Researcher: The surface in question is a patch of short helices and loops on a cytochrome c from Alcaligenaceae, covered by a nanobody.

Target sequence: MKFAFAFAGLSLLVSSAAWANDAQLQRGKELFVSKAVPACAVCHTLKDAGSQGAIGPNLDELKPSADRIMKVLKDGMGAMPSFANSLSQEDMEAVTAYVVKSTGQ

Starting nanobody: QVKLEESGGGLVQAGGSLRLSCAASERLSSDDQMAWFRQAPGAEREFVAVIKWDGGRTYYADSVKGRFTISRDNAKVTVYLQMNNLKREDTAVYFCAVAAVLRPDGRITVRAYWGQGTQVTVSS

This is the structural model for those sequences.
């Protein structure tokens, strides 16, 4: 039992890291498309999501950095609302990871 | 294809009230969102309010919070915007939109559909 924990623990750490990244991106897409309120897709163009919103920037063209996305999600900017009171830190990070990945980064 | 038909716009005095309606041509799913946007002359279209179709979670732009209420009638597939204490700066064409979530082959995606708009004019 004790020796099996050490060996299984190392394998699980490797697998958990890979799963967490994929799960984060999947959660970020779900938030972008539907689970955030308002959904990011309502206002933004992002080809991977199929969204064609024109009220906010086209994200495929803007290619925002992770830090820029996080700041805007937390603080809002102009017509874009703050999500600090409706999304957890983990959910804001998931949306950010999804947008960075999807914009060719 | 989802078709959206807005109604209820018109001329109203400042401080007055107006209710907009937007009927969708097809049933919406729990993942869908319906929203109101507006565009004043010479300005970019801006967000006003949104409701998630599943349980009525809502969000409002700061400029309308406390004065406008978005609601839905699931059976009529209709979203409403109750606008109270109207101000001259609320003058705009109001657009209804739906973000329809699709899952072709299990891959999530979204399509936006827009109404043609209804004019709201707030006089002094």

What does the nanobody touch, numbering each chain sequentially?

Modeller: Its CDR1 and CDR2 meet the target's Ser34 to Ala39 loop, its CDR3 lies across Lys29, Val33 and Ala49, and its framework covers Val42, Cys43 and Ile55. These structures, and every effect on binding, are computed by a model rather than measured.

Researcher: Each variant mutates the template, the best nanobody so far. Take Arg107 to Asp with Thr109 to Arg, in CDR3. Arg107 sits near the target's Lys29, and Thr109 hydrogen-bonds to its Ala49 backbone. How does predicted affinity change?

Modeller: It rises, and this variant becomes the template. Asp107 forms a salt bridge with Lys29, Arg109 keeps the hydrogen bond while leaning on Ala49, and the binder's Asp31 gains a backbone bond to the target's Ser34. Turning repulsion into attraction plausibly helps, though neither mutation is isolated.

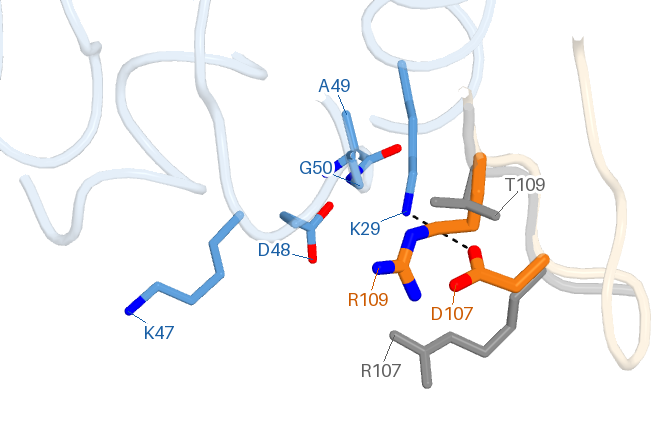
Arg107 to Asp and Thr109 to Arg near Lys29 and Ala49, with old side chains gray, new ones orange and target residues blue. Throughout, dashed lines are the polar contacts of just the one model drawn; some don't hold up in repeat predictions, and the text doesn't count them.

Researcher: Tyr59 to Arg comes with Ile108 to Val. Tyr59, in CDR2, touches the target's Pro38, Pro81 and Ser82 backbone; Ile108, in CDR3, touches its Lys29, Glu30 and Val33. Is this predicted to bind better?

Modeller: No, predicted worse. Arg59 bonds to the Val37 and Ser82 backbones but leaves both prolines, Val108 no longer reaches Glu30, and Asp31 loses its bond. The new hydrogen bonds may not repay the lost packing.

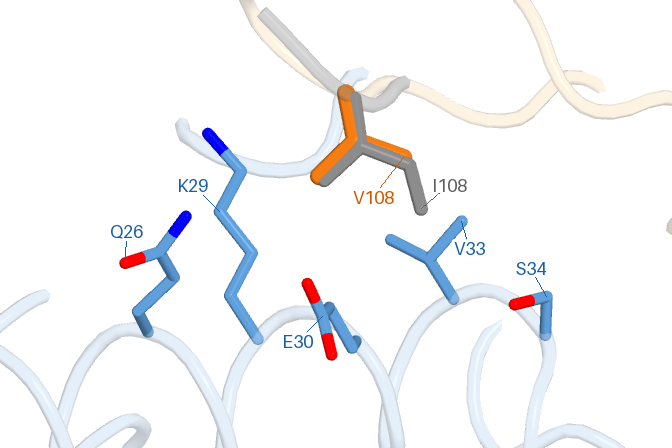
Ile108 to Val beside the target's Lys29, Glu30 and Val33.

Researcher: The binder's Gln33, in CDR1, hydrogen-bonds to the target backbone at Ser34, Ala36 and Ala39. How would Gln33 to Lys fare, together with Ile108 to Leu over the target's Val33?

Modeller: Likely far worse than the template, with no reliable placement of the binder. Glutamine both donates and accepts hydrogen bonds, while lysine only donates and brings a charge. That may spoil the fit, though Leu108 could contribute.

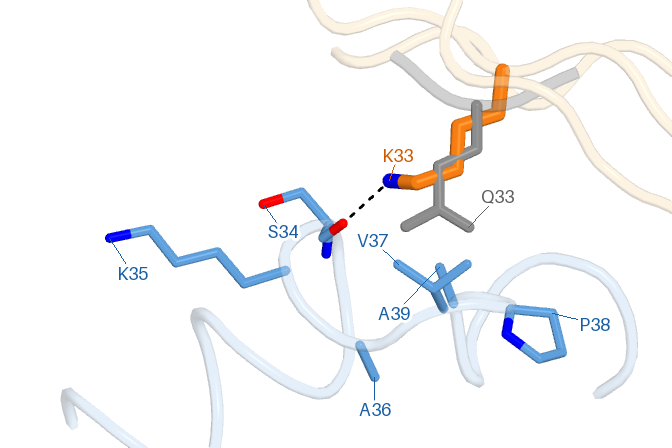
Gln33 to Lys at the target loop from Ser34 to Ala39.

Researcher: Val110, in CDR3, nestles against the target's Val33, Ala41 and Ser51 and pairs backbones with Ala49. Is Val110 to Lys likely to reinforce the interaction?

Modeller: No, it likely undermines it severely, and the model cannot settle on a complex. This mutation stands alone, and a long, charged side chain probably has no room in that small, largely nonpolar hollow.

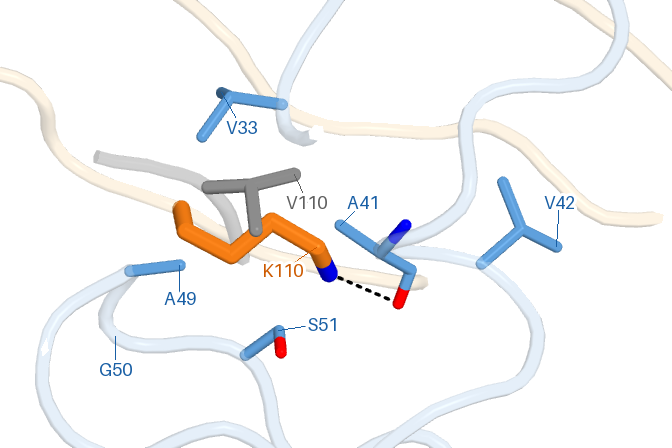
Val110 to Lys among the target's Val33, Ala41, Ala49 and Ser51.

Researcher: Consider Gln33 to Met, Arg57 to Pro and Ile108 to Met. Gln33 and Ile108 hold the contacts described, and Arg57, in CDR2, touches the target's Val37 and bonds to its Lys35 backbone. Does this match, exceed or fall short of the template?

Modeller: Its predicted binding falls far short, and its position is uncertain. Methionine cannot reproduce glutamine's hydrogen bonds, and proline removes arginine's while restricting the backbone. Any of these mutations could be responsible.

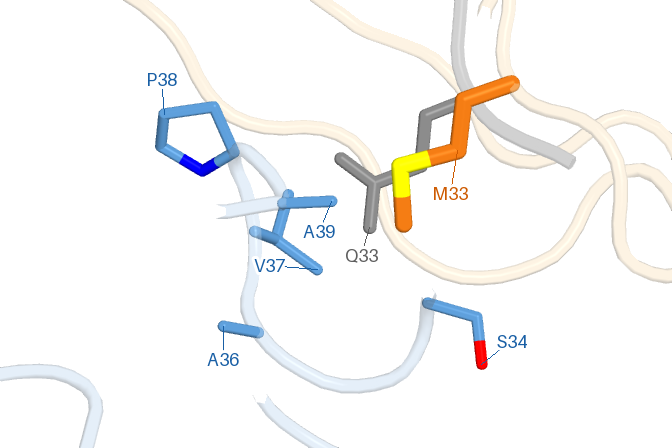
Gln33 to Met beside the target's Ser34, Ala36 and Ala39.

Researcher: What happens to predicted affinity with Arg57 to Met, Ile108 to Tyr and Arg109 to Ala? The old residues meet the target at Lys35 and Val37, around Val33, and at Ala49, respectively.

Modeller: It falls sharply, with no dependable binding arrangement. Both arginines' hydrogen-bonding groups disappear, and tyrosine may be too bulky at 108, but these effects cannot be separated.

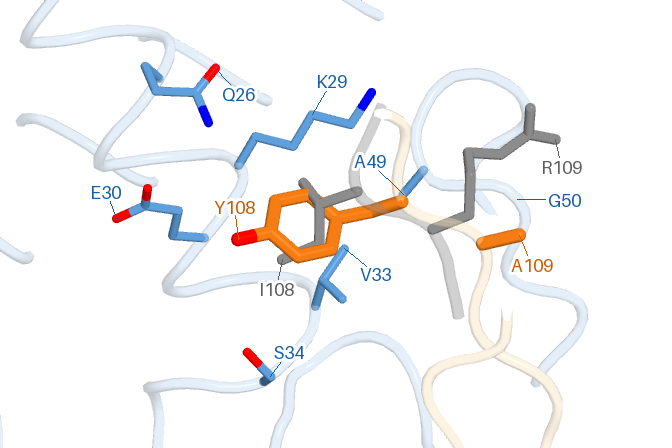
Ile108 to Tyr and Arg109 to Ala near the target's Glu30, Val33 and Ala49.

Researcher: Now Arg57 to Thr, Thr58 to Ser and Val101 to Leu. Arg57 holds the target's Lys35 backbone, Thr58 grazes its Val37, and Val101, in CDR3, rests on its Val33 and Ser34. Is this the better predicted binder?

Modeller: No, predicted much worse, and no clear complex emerges. Threonine may be too short to reach Lys35, or leucine may crowd the target's Val33.

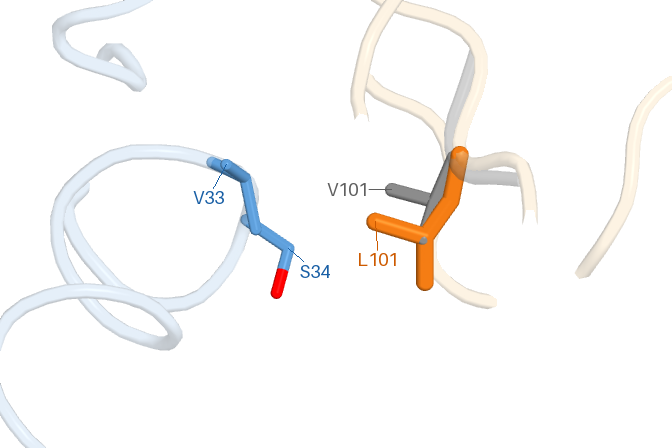
Val101 to Leu against the target's Val33 and Ser34.

Researcher: Were the binder to carry Gln33 to Arg and Arg57 to Tyr, replacing residues that both hydrogen-bond to the target's Ser34 to Ala39 loop, how would it fare?

Modeller: Likely far worse, without a trustworthy placement. Every Gln33 replacement has gone this way, which suggests that the loop suits a compact, neutral amide, although each came with other mutations.

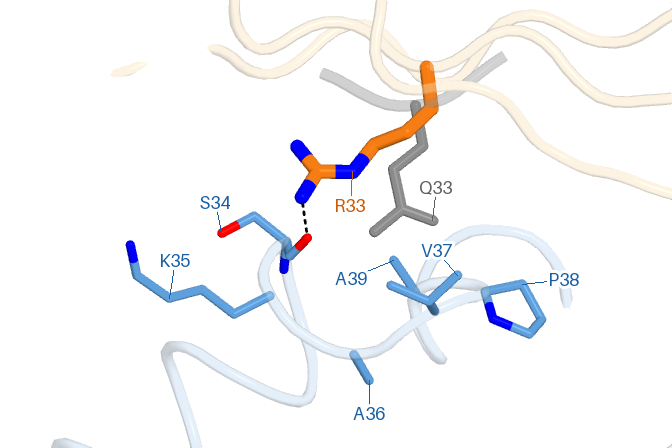
Gln33 to Arg beside the target's Ser34, Lys35, Ala36 and Ala39.

Researcher: In CDR3, Asp107 pairs with the target's Lys29, Ile108 covers Lys29, Glu30 and Val33, and Arg109 bonds to Ala49. Would Asp107 to Glu, Ile108 to Val and Arg109 to Ala strengthen the interaction?

Modeller: No, they likely weaken it. Glu107 keeps the salt bridge, but Val108 misses Glu30 and Ala109 only brushes Ala49 and Gly50. The binder's Asp31 and Lys52 also lose their bonds to the target's Ser34. The shorter side chains at 108 and 109 may loosen the fit.

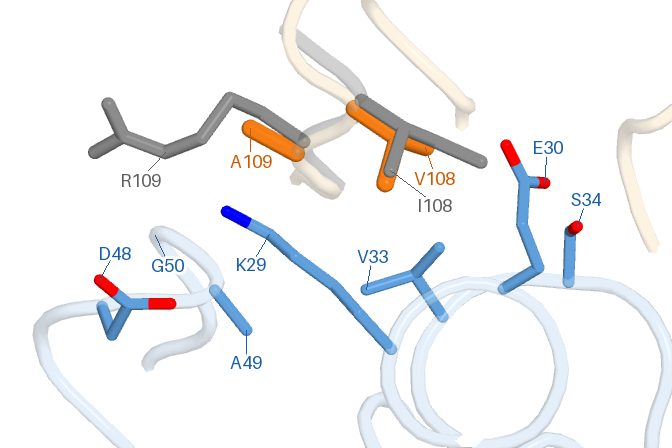
Ile108 to Val and Arg109 to Ala near the target's Glu30, Val33 and Ala49.

Researcher: Take Val50 to Pro, Asp107 to Phe and Arg109 to Lys. Val50, in CDR2, lies on the target's Val37 and Pro38, while the others hold its Lys29 and Ala49. Where does this stand against the template?

Modeller: It falls short in predicted binding. Pro50 keeps its contacts, but Phe107 finds no lasting partner and Lys109 loses the Ala49 bond. Val110 gains a backbone bond to the target's Gly50, yet Ile108 leaves Lys29 and the Asp31 and Lys52 bonds to Ser34 go. Those losses probably outweigh the gain.

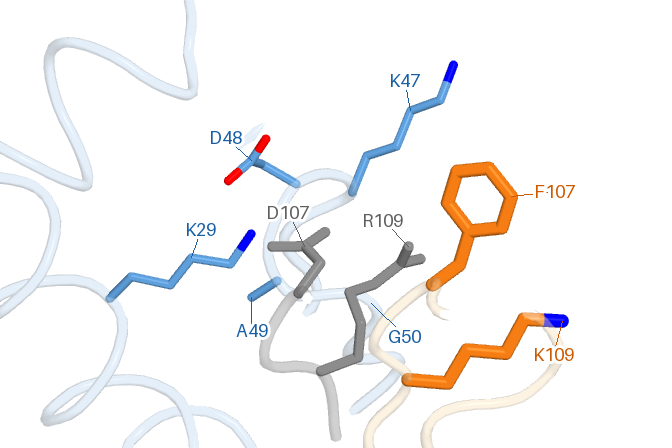
Asp107 to Phe and Arg109 to Lys near the target's Lys29 and Ala49.

Researcher: Within CDR2, Val50 covers the target's Val37 and Pro38, and Lys52 touches Val37 and bonds to Ser34. How does predicted affinity respond to Val50 to Arg with Lys52 to Arg?

Modeller: It drops steeply, leaving the binding mode unresolved. Arg50 would push a large charged group onto a nonpolar ridge, which seems the likelier cause, though Arg52 adds bulk too.

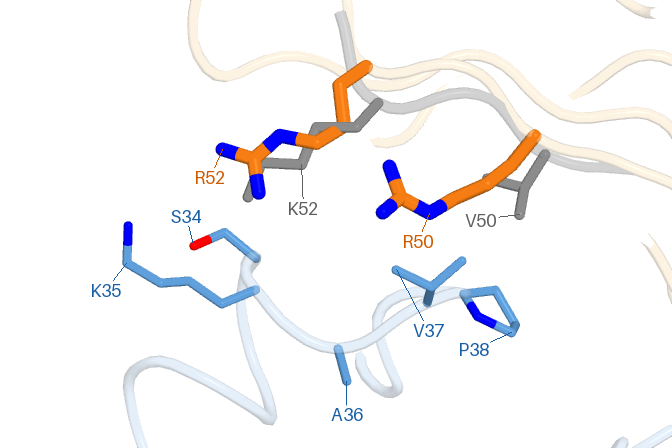
Val50 to Arg and Lys52 to Arg near the target's Ser34, Val37 and Pro38.

Researcher: Is a variant with Asp31 to Thr, Val50 to Arg and Tyr59 to Trp predicted to be better? Asp31, in CDR1, bonds to the target's Ser34, Val50 covers its Val37 and Pro38, and Tyr59 meets Pro38, Pro81 and Ser82.

Modeller: No, predicted far worse, again without a credible complex. Arg50 is shared with the previous variant, which adds to the suspicion, but tryptophan could also crowd the prolines.

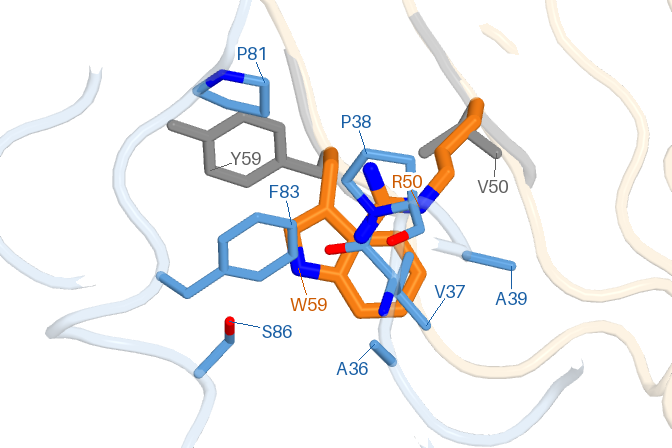
Val50 to Arg and Tyr59 to Trp, laid onto the template's pose, near the target's Val37, Pro38 and Pro81.

Researcher: How would Leu28 to Pro, Asp105 to Glu and Val110 to Ala fare? Leu28 in CDR1 and Asp105 in CDR3 have no persistent contacts; Val110 occupies the hollow by the target's Val33, Ala41 and Ser51.

Modeller: Likely better, and this becomes the template. Ala110 gives up Ala41 but keeps Val33, Ser51 and the Ala49 backbone bond. Pro28 and Glu105 stay clear of the target. The contacts don't explain the gain; an easier fit or altered loop shape might.

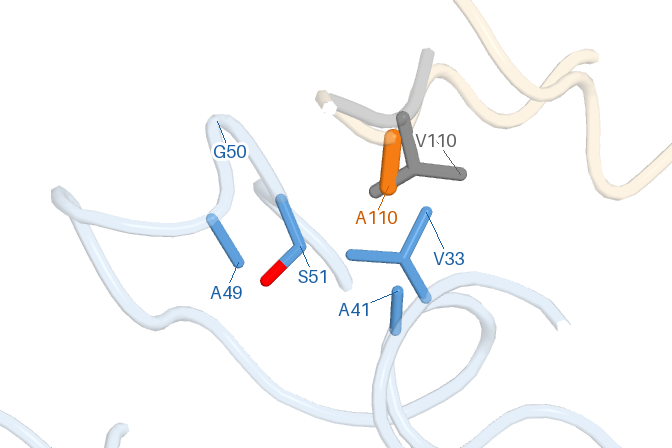
Val110 to Ala among the target's Val33, Ala41 and Ser51.

Researcher: Is the interaction likely reinforced by Ile108 to Leu, Arg109 to Lys and Arg111 to Leu, all in CDR3? Ile108 covers the target's Lys29, Glu30 and Val33, Arg109 now rests on Ala49 near the like charge of Lys29, and Arg111 has no regular partner.

Modeller: No, likely undermined. Leu108 keeps its neighbours and adds a backbone bond to Lys29, Lys109 bonds to the target's Asp48 backbone, and Leu111 skims Gly50. However, the binder's Arg103 loses its salt bridge to Glu30 and Ala110 leaves Ser51, so CDR3 may sit less well overall.

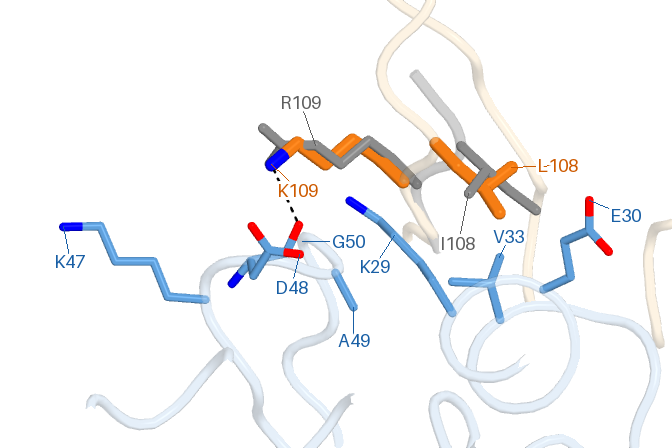
Ile108 to Leu and Arg109 to Lys near the target's Lys29, Val33 and Asp48.

Researcher: Pro104, in CDR3, makes no sustained contact. Does Pro104 to Asp retain, exceed or fall short of the template's binding?

Modeller: It is predicted to retain it, and the template stays. Asp104 is also out of reach, which probably explains the tolerance. The binder's Arg103 comes near the target's positive Lys35, without evident cost.

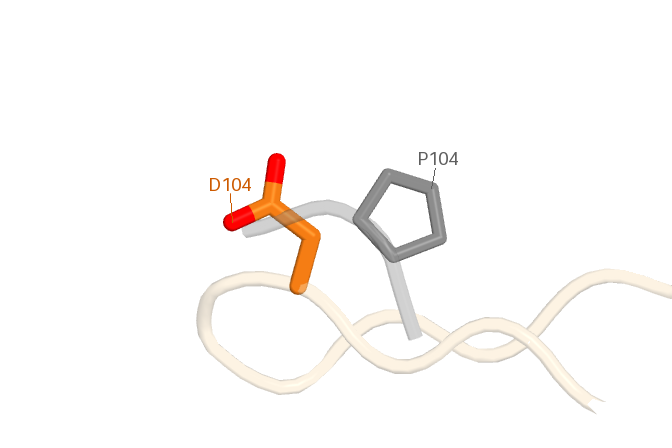
Pro104 to Asp, with no target residue close enough to be drawn.

Researcher: Ala110 touches the target's Val33 and Ser51 and pairs backbones with Ala49. What does Ala110 to Pro do to predicted affinity?

Modeller: It rises, giving a new template. Pro110 contacts Val33, Ala41, Ala49, Gly50 and Ser51, though it has no backbone NH and the Ala49 bond disappears. The binder's Glu44, Lys52 and Tyr59 gain contacts with the target's Ala79, Val37 and Asn85, respectively. The Arg103 and Asp107 salt bridges go, as does Ile108's contact with Lys29. A compact ring that fills the hollow and stiffens CDR3 apparently outweighs those losses.

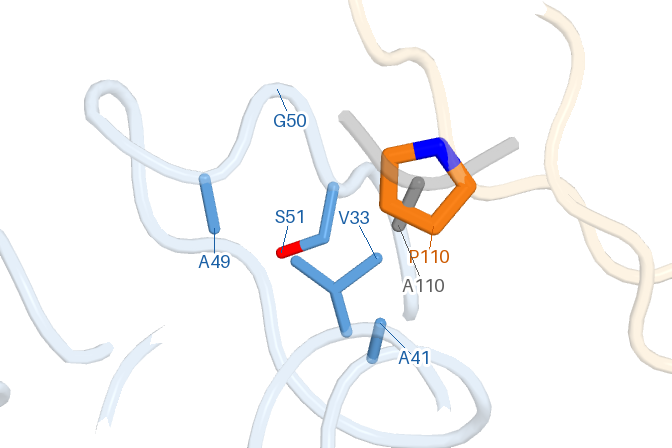
Ala110 to Pro among the target's Val33, Ala41, Ala49, Gly50 and Ser51.

Researcher: In this template, Arg111 bonds to the target's Gly50 backbone and lies along its Gln52. Is Arg111 to Asp predicted to bind better?

Modeller: No, predicted much worse, with no convincing placement. Aspartate is short and cannot donate a side-chain hydrogen bond, so it probably loses both contacts. The charge reversal may matter too.

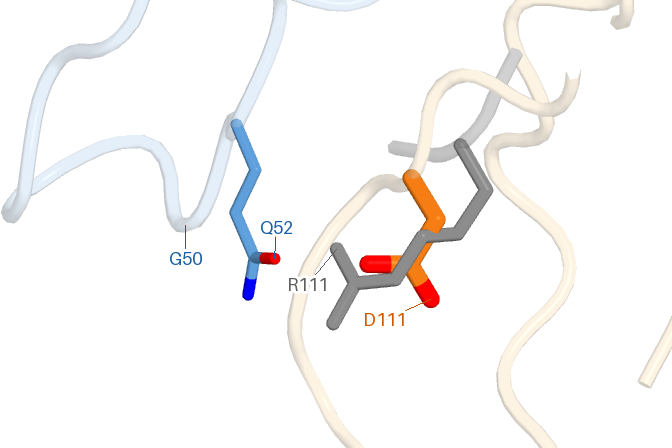
Arg111 to Asp beside the target's Gly50 and Gln52.

Researcher: Ala112, in CDR3, touches the target's Val42. How would the binder fare with Ala112 to Leu?

Modeller: Likely worse. Leu112 still touches Val42, Tyr59 regains the target's Pro81, and Arg103 regains Glu30 while nearing Lys35. But the framework's Glu44 and Glu46 leave the target's Ala79, and Phe47 leaves Pro81. The extra bulk may tilt the nanobody.

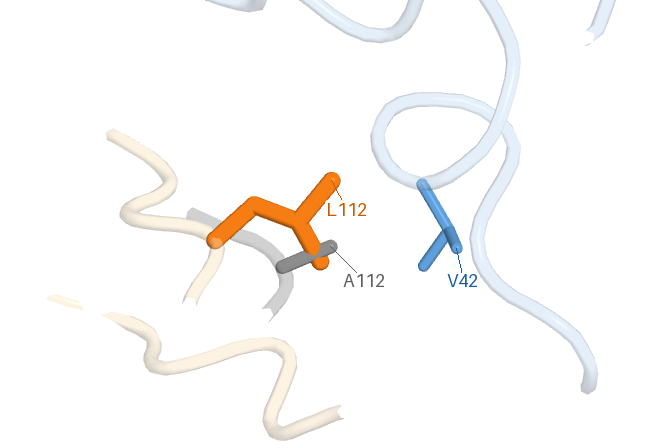
Ala112 to Leu against the target's Val42.

Researcher: Which design is best overall?

Modeller: The Pro110 template, which also carries Pro28, Glu105, Asp107 and Arg109. It is predicted to bind far better than the start, with a confidently modelled interface.

Final nanobody: QVKLEESGGGLVQAGGSLRLSCAASERPSSDDQMAWFRQAPGAEREFVAVIKWDGGRTYYADSVKGRFTISRDNAKVTVYLQMNNLKREDTAVYFCAVAAVLRPEGDIRPRAYWGQGTQVTVSS

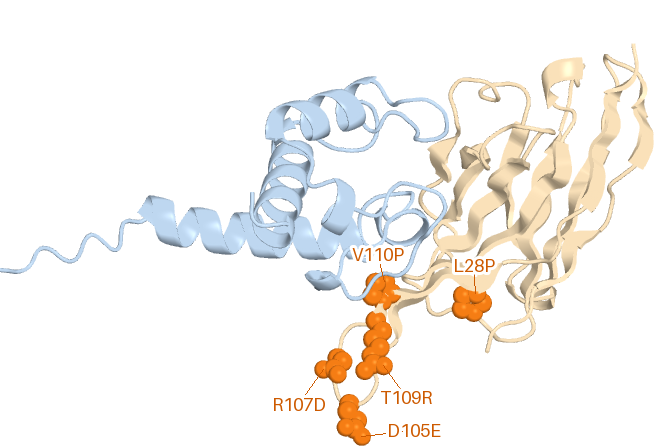
The final complex, with the target pale blue, the binder pale orange and side chains that differ from the start as orange spheres.

Researcher: What does this target want from a binder?

Modeller: The predictions favor close nonpolar packing, supported by hydrogen bonds to the target's backbone. The clearest preferences are a compact residue at binder position 110, proline best among those tried, followed by Arg111 reaching the target's Gly50 and Gln52, and a small Ala112 against its Val42.

Evidence from combined mutations favors keeping the binder's Gln33 amide on the Ser34 to Ala39 loop, Val50 on Val37 and Pro38, and Val101 and Ile108 on the target's Val33. Arg57 and Tyr59 also seem worth retaining. The framework aromatics were never varied: Phe37 and Trp114 cover the target's Val42 and Ile55, and Phe47 covers Pro38 and Pro81. An acid at 107 may help near Lys29, but the final design does without that salt bridge.

The predictions disfavor lysine at 110, aspartate at 111 and leucine at 112, and, less certainly, arginine at 50 or any replacement of Gln33.